# An antibody Fv against the active site of bacterial thioredoxin

A tryptophan offers its broad ring to the solvent just before the Cys-Gly-Pro-Cys active site of bacterial thioredoxin, the target here. Every structure and outcome below comes from computer prediction, and none has been confirmed by experiment.

Target sequence: MPVLVDAWAAWCGPCKMIAPVIDELAAEMAGRVRVAKLNVDENPMTASRYNLRSIPTLLLFKGGREADRIVGVHPKSEISRRLEQLIA

Starting antibody: VH: EVQLVQSGAEVKKPGASVKVSCKASGYTFTKYGMSWVRQAPGQRLEWMGYINPKSGVTKYNEKFTGRVTITRDTSASTAYMELSSLRSEDTAVYYCARLNLTTTRDPSISFDYWGQGTLVTVSS VL: DIQMTQSPSSLSASVGDRVTITCRASQDILNFVNWYQQKPGKAPKLLLYYANKLQSGVPSRFSGSGSGTDYTLTISSLQPEDFATYFCQQAYMAPYTFGGGTKVEIK

The predicted pose of the binder on its target:
Amino acid sequence: MPVLVDAWAAWCGPCKMIAPVIDELAAEMAGRVRVAKLNVDENPMTASRYNLRSIPTLLLFKGGREADRIVGVHPKSEISRRLEQLIA
Amino acid sequence: EVQLVQSGAEVKKPGASVKVSCKASGYTFTKYGMSWVRQAPGQRLEWMGYINPKSGVTKYNEKFTGRVTITRDTSASTAYMELSSLRSEDTAVYYCARLNLTTTRDPSISFDYWGQGTLVTVSS
Amino acid sequence: DIQMTQSPSSLSASVGDRVTITCRASQDILNFVNWYQQKPGKAPKLLLYYANKLQSGVPSRFSGSGSGTDYTLTISSLQPEDFATYFCQQAYMAPYTFGGGTKVEIK
Repeated sequence: MPVLVDAWAAWCGPCKMIAPVIDELAAEMAGRVRVAKLNVDENPMTASRYNLRSIPTLLLFKGGREADRIVGVHPKSEISRRLEQLIA
Repeated sequence: EVQLVQSGAEVKKPGASVKVSCKASGYTFTKYGMSWVRQAPGQRLEWMGYINPKSGVTKYNEKFTGRVTITRDTSASTAYMELSSLRSEDTAVYYCARLNLTTTRDPSISFDYWGQGTLVTVSS
Repeated sequence: DIQMTQSPSSLSASVGDRVTITCRASQDILNFVNWYQQKPGKAPKLLLYYANKLQSGVPSRFSGSGSGTDYTLTISSLQPEDFATYFCQQAYMAPYTFGGGTKVEIK
């Protein structure tokens, strides 16, 4: 099952802007995509491992490997489109 | 009522350190971030960094990298800011300010309550 | 770092005047702007957040507008207690940065 990881921090304004969009996608795509959140301040080693240089960043995994990433604020439709491509 | 009460004014020599305290009351200390902001005479406000009081995680303005340390004591509902290797340009009023980081769908980030300020004077 | 350029640096106004203060960010900050009032010897007081949302307890004569890089604080009818310095602050991304301030003085 593909995984979407929302990388965020409390001090990041745009991260708060996309949070409700990610929650909506998690509900709409339940059973087809797993959604997780990564607080980069609380998980600095994990953030470093994935080379998270800016936030918000959405990491898209398939088969345990990073298949795509979406950097910055994007419309819900664009995020959804990329997730559908990953599922297919 | 939310109150942030800071420690008193300090006079320091160049090269020394200063530690300012900020005691919070009237709210759950661990539910809001705490920032430190300074204002030198005639200058704009300057954000120094913040602490998440629940986790202890900090984020600093890189302008102060290596000189600022922000800590807290959750049992005392108190945040601390320590500035080391003081210079004359560090003379300023230092404020603690509560960072409103609610978990609701409100996208806002703001400094909704401020301490009274602590004057730190650095002179030879 | 995101720079906040505020204008004017000072203005003189009479009670009852409409006062407009502007703030320009060096990049799009997606309405993550706050406005503060500061009186001499006092801590700042939050007036508005997220461009146009009024903080609890702040009179409705204060309003905010703008988008992208350009934001405005308006006082619709200046009152005697409004003579102070006002400044904007971006809350888009740390490090948070402040405007240089606008001193509003009695004419």

Antibody residues are marked heavy or light and numbered sequentially along each chain, while unmarked residues belong to the target. The site takes in the loop around W11, a helix bearing G13, P14, K16 and M17, and nearby loops that include D41, R53 and V73. Each candidate is compared with the parent sequence, the best design up to that point.

## Heavy K59->P / heavy I109->Y

Heavy K59 and heavy I109 both lie against W11, and the isoleucine also reaches K16. What do proline and tyrosine do in their places?

The candidate ranks far lower and cannot be placed reliably on the target. Proline may distort the backbone, or tyrosine may be too bulky.

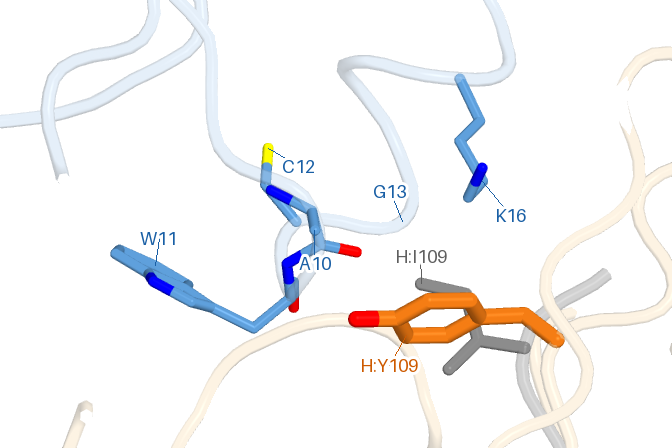
Heavy I109->Y laid onto the parent's pose near W11 and K16, with the old side chain gray, the new one orange and target residues blue. In every panel, a dashed line is a polar contact in that particular model; only those that persist from model to model count as bonds in the text.

## Heavy P107->L / light Y50->F

Heavy P107 in CDR-H3 rests against K16, and light Y50 grazes M17. How do leucine and phenylalanine compare?

The ranking is essentially unchanged, and the parent stays. Leucine reaches both K16 and M17, while phenylalanine still only grazes M17, so the extra contact brings no evident gain.

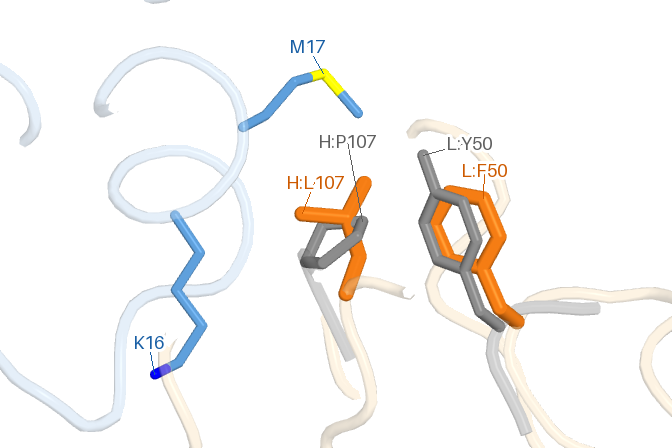
Heavy P107->L / light Y50->F beside K16 and M17.

## Heavy S55->T / heavy T102->P

Heavy S55 has no lasting contact, and heavy T102 just brushes K16. What follows when they become threonine and proline?

Predicted affinity is higher, and this becomes the parent sequence. Heavy P102 meets W11, G13 and K16, while heavy T55 stays clear. The pose shifts: heavy E62 forms a salt bridge with R53, and light Y92 trades a backbone hydrogen bond with G13 for a bond to the V73 backbone. Proline may stiffen CDR-H3 in a fitting shape, though neither swap is tested alone.

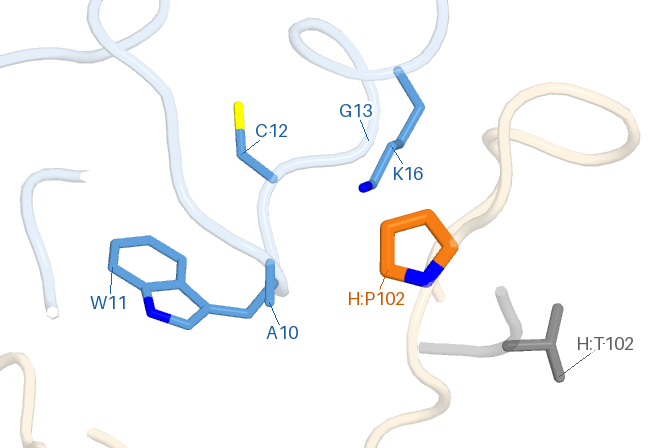
Heavy T102->P near W11, G13 and K16, with the old binder laid onto the new pose.

## Heavy K59->Q / light Y92->K

Heavy K59 flanks W11, while light Y92 covers P14 and V73 and bonds to the latter's backbone. How do glutamine and lysine fare there?

This candidate is predicted to bind worse. Glutamine leaves W11, and lysine only skims P14. Both changes uncover nonpolar surface, which probably adds to the cost of the lost hydrogen bond.

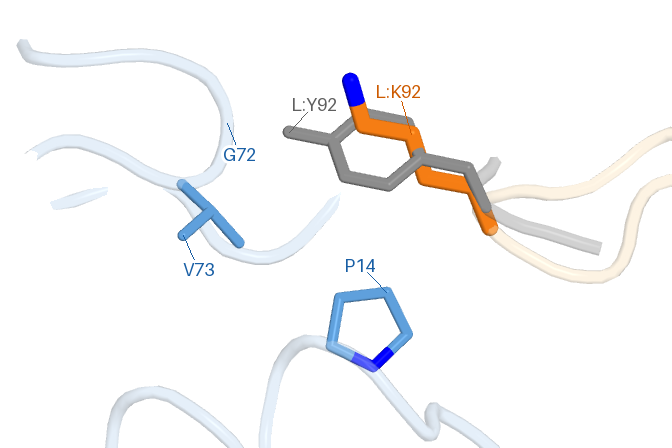
Light Y92->K beside P14, G72 and V73.

## Heavy P102->M / light L30->Y

What happens if heavy P102, against W11, G13 and K16, becomes methionine, and light L30, against V73, becomes tyrosine?

The result ranks much worse. Methionine finds no stable partner and tyrosine meets M17. The pose shifts, gaining contacts around D41 but losing the R53 salt bridge and the V73 hydrogen bond. A flexible chain may be a poor substitute for proline's compact ring.

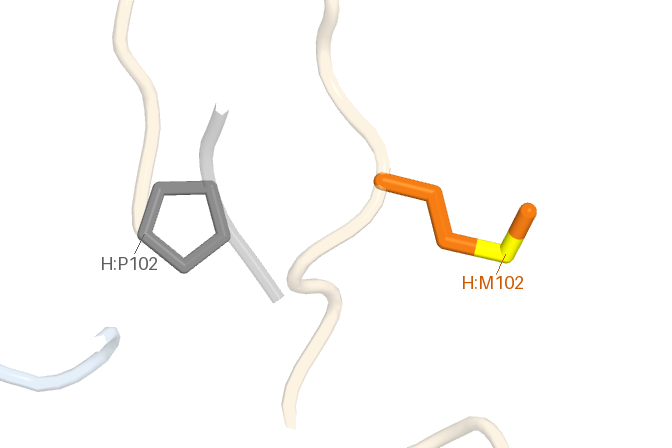
Heavy P102->M, with the old binder laid onto the new pose and no target residue near enough to draw.

## Light F32->Y / light Y92->I

Light F32 spans G13, P14 and M17, and light Y92 holds P14 and V73. What comes of tyrosine and isoleucine at these positions?

Predicted affinity is far lower. Light Y32 keeps its contacts and adds a hydrogen bond to the G13 backbone, but isoleucine reaches only P14. Losing V73 may outweigh the new bond, or the added hydroxyl may itself be costly to bury.

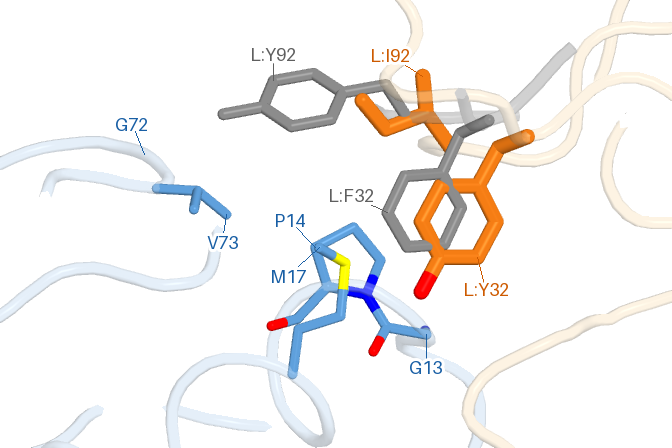
Light F32->Y / light Y92->I with G13, P14, M17 and V73.

## Heavy L101->F / heavy P102->T

Heavy L101 contacts A10 and W11, next to heavy P102 on W11, G13 and K16. What is the effect of phenylalanine alongside the original threonine?

The pair ranks lower. Phenylalanine meets A10 and K16, and threonine hardly reaches K16. The pose shifts, recovering several starting contacts and losing the bonds to R53 and V73. Since heavy T55 is still present, this suggests that proline supports the parent's pose.

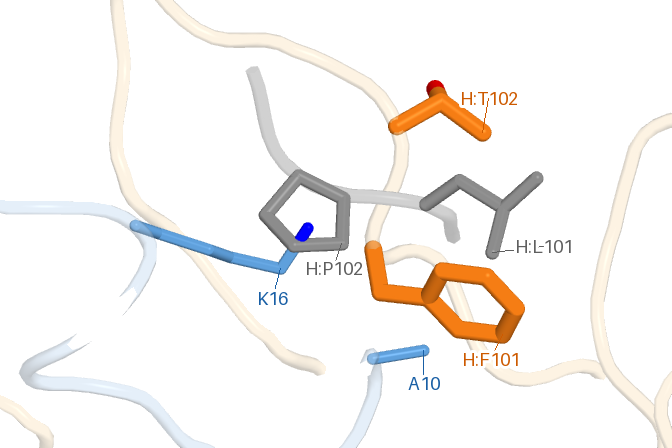
Heavy L101->F / heavy P102->T near A10 and K16, with the old binder laid onto the new pose.

## Heavy Y50->L / light Y96->F

Heavy Y50 lies against W11 and hydrogen-bonds to it, while light Y96 now only grazes it. How does W11 respond to leucine and phenylalanine?

The candidate is expected to be a stronger binder, and both swaps carry forward. Each new side chain sits against W11, and light Y50 gains contact with M17. Close nonpolar packing around the ring appears to be worth more than the hydrogen bond.

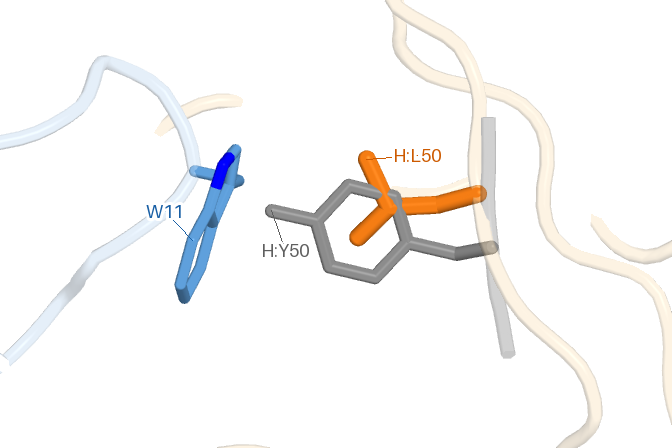
Heavy Y50->L beside W11.

## Light F32->Y / light F96->L

Light F32 covers G13, P14 and M17, and light F96 adjoins W11. Where do tyrosine and leucine lead?

They rank far lower, and the antibody adopts a different pose. Tyrosine ends up at K16, and leucine has no lasting contact. Leucine may be too short to reach W11, although light F32->Y has now featured in two large drops.

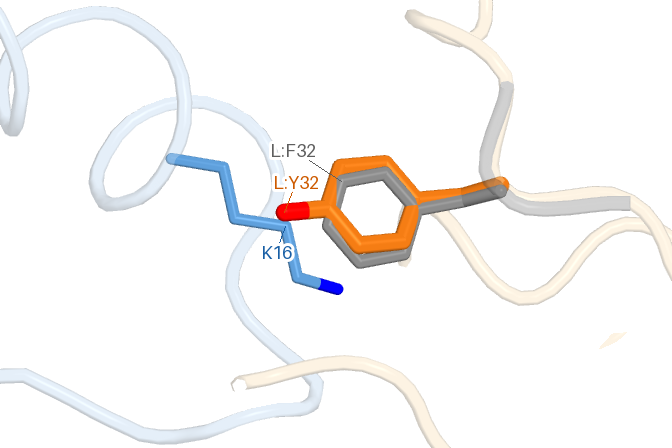
Light F32->Y near K16, with the old binder laid onto the new pose.

## Heavy G33->F / light A91->M

Heavy G33 in CDR-H1 makes no regular contact, and light A91 skims P14. What do the larger phenylalanine and methionine bring?

The design ranks higher and becomes the parent sequence. Heavy F33 meets A10 and W11, while methionine still only skims P14. Heavy L101 gives up W11, and heavy P107 gains G13. The ring plausibly fills space that glycine leaves empty, though methionine may contribute too.

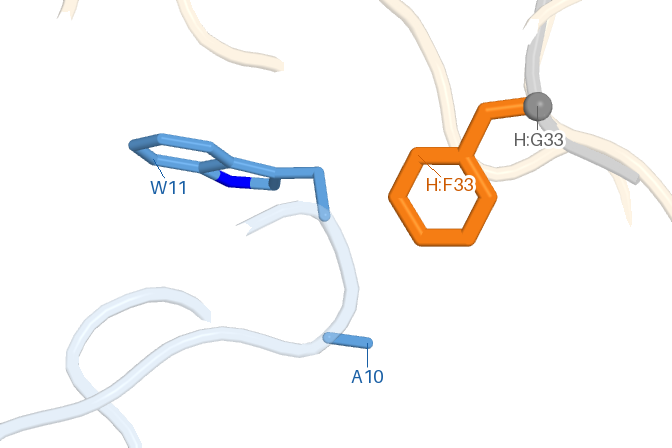
Heavy G33->F beside A10 and W11.

## Heavy T58->L / heavy L101->T

Heavy T58 is in faint contact with D41, as is heavy L101 with A10. What changes when threonine and leucine trade places?

The candidate is predicted to bind much worse. Neither new residue engages firmly, and heavy P102 loses W11, G13 and K16. Heavy L101 may therefore help shape the loop that positions its neighbour.

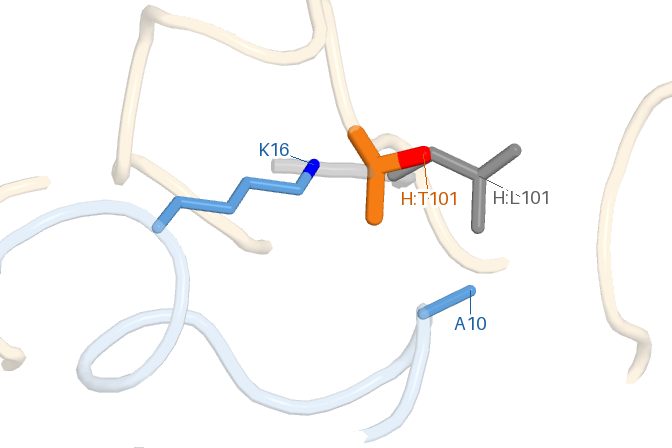
Heavy L101->T near A10 and K16.

## Heavy P107->L / light F96->Y

Heavy P107 now rests on G13 and M17, and light F96 on W11. How do leucine and tyrosine perform in this parent?

Predicted affinity falls sharply. Leucine meets K16 and M17, and tyrosine keeps W11, but heavy T104 loses P20 and light A94 loses W11. The same leucine appeared in an earlier neutral pair, so either the fit has changed or the hydroxyl is largely responsible.

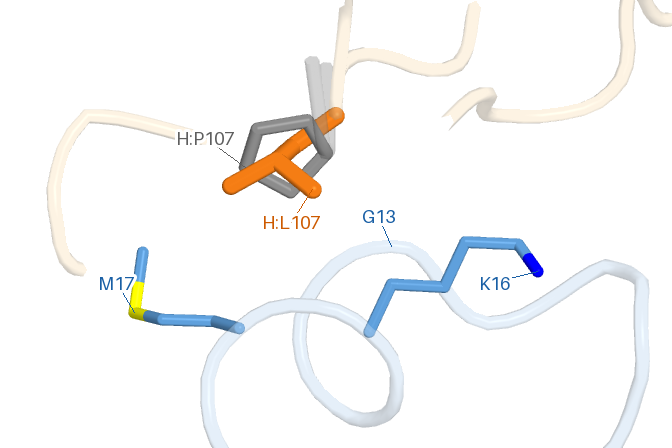
Heavy P107->L with G13, K16 and M17.

## Heavy T103->S / light Y50->R

Heavy T103 brushes K16, and light Y50 leans on M17. What do serine and arginine make of these spots?

The expected result is a weaker binder. Serine still brushes K16, and arginine only grazes M17. Heavy P102 loses its packing, though its backbone gains a hydrogen bond to K16. A charged group probably suits methionine less well than a ring does, and the loop rearrangement may add to the cost.

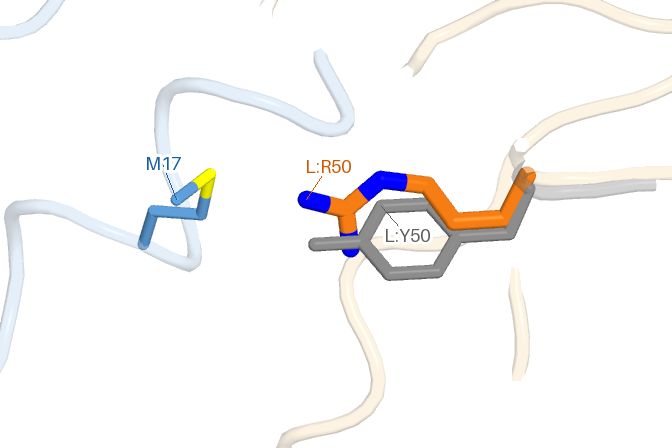
Light Y50->R beside M17.

## Heavy L50->S / heavy L99->E

Heavy L50 sits against W11, and heavy L99 lies at its fringe. What if they become serine and glutamate?

The candidate ranks far worse, with no dependable pose. Serine removes nonpolar bulk and glutamate brings a charge near the ring, either of which could spoil its pocket.

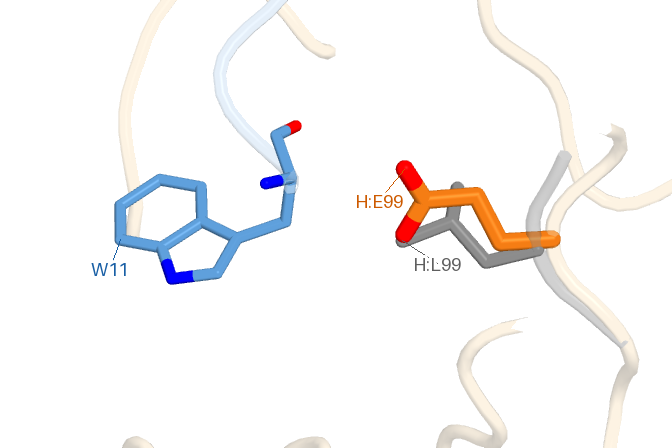
Heavy L99->E near W11, laid onto the parent's pose.

## Light Y92->M / light F96->Y

Light Y92 covers P14 and V73 and bonds to the V73 backbone, while light F96 borders W11. How do methionine and tyrosine compare?

Predicted affinity is lower. Methionine keeps both contacts without the hydrogen bond, and tyrosine only skims W11. Light A94 again loses W11, hinting that a hydroxyl at light position 96 disturbs the packing.

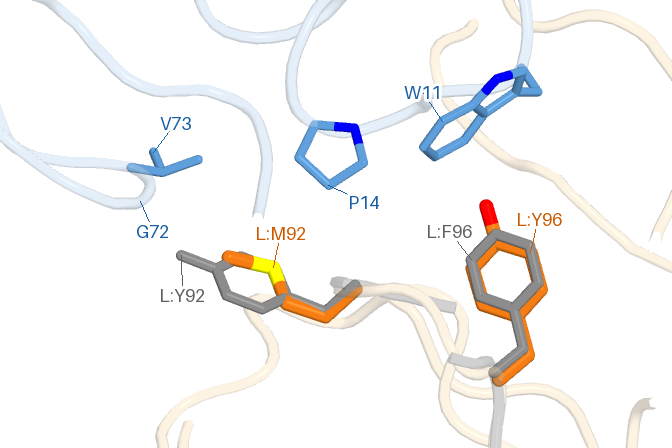
Light Y92->M / light F96->Y with W11, P14 and V73.

## Heavy P102->Y / light F96->L

Heavy P102 contacts W11, G13 and K16, and light F96 also meets W11. What results from tyrosine and leucine?

The ranking drops steeply, and no reliable pose emerges. Tyrosine may crowd the space that proline fits, while leucine may leave a gap beside W11.

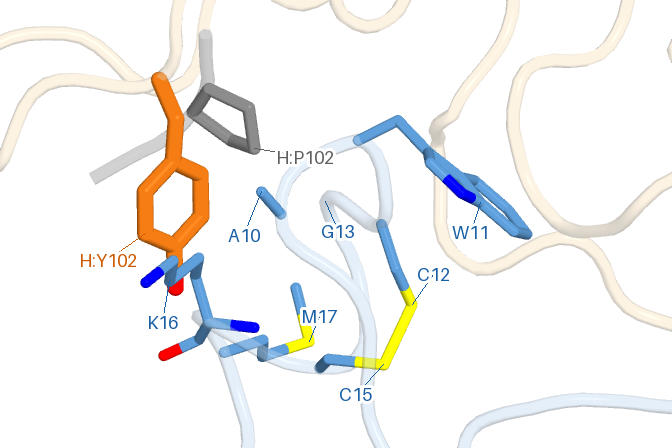
Heavy P102->Y near W11, G13 and K16, laid onto the parent's pose.

## The resulting design and its site

The best design carries heavy G33->F / heavy Y50->L / heavy S55->T / heavy T102->P / light A91->M / light Y96->F. It ranks far higher than the start, and its interface is predicted with confidence.

Final antibody: VH: EVQLVQSGAEVKKPGASVKVSCKASGYTFTKYFMSWVRQAPGQRLEWMGLINPKTGVTKYNEKFTGRVTITRDTSASTAYMELSSLRSEDTAVYYCARLNLPTTRDPSISFDYWGQGTLVTVSS VL: DIQMTQSPSSLSASVGDRVTITCRASQDILNFVNWYQQKPGKAPKLLLYYANKLQSGVPSRFSGSGSGTDYTLTISSLQPEDFATYFCQQMYMAPFTFGGGTKVEIK

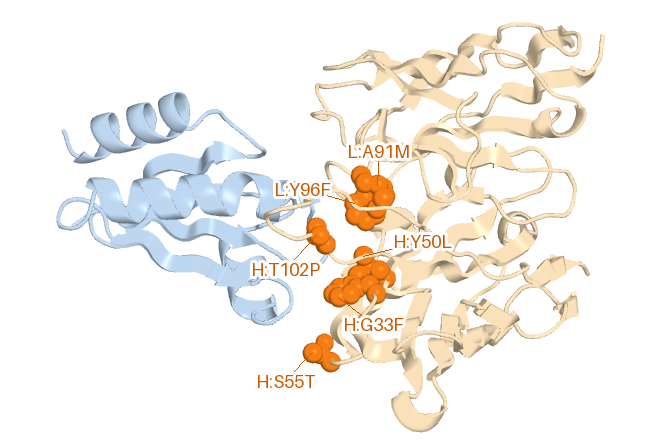
The whole final complex, with the target pale blue, the binder pale orange and side chains that differ from the start as orange spheres.

What does this target want from a binder? Because the swaps come in pairs, preferences at single positions remain inferences.

Above all, the predictions favor a close, nonpolar enclosure for W11, built from heavy F33, heavy L50, light A94, light F96 and the long side chain of heavy K59. Along the helix, they favor compact prolines at heavy 102 and 107 near G13, with leucine at heavy 101 as likely support. Aromatic rings suit the rest: light F32 over G13, P14 and M17, light Y50 at M17, and light Y92 over P14 and V73, where it also bonds to the backbone.

The predictions argue against small polar or negatively charged replacements around W11, added hydroxyls at light 32 and 96, positive charges at light 50 and 92, and replacing heavy P102. An extra hydrogen bond seems a poor trade wherever it costs close packing.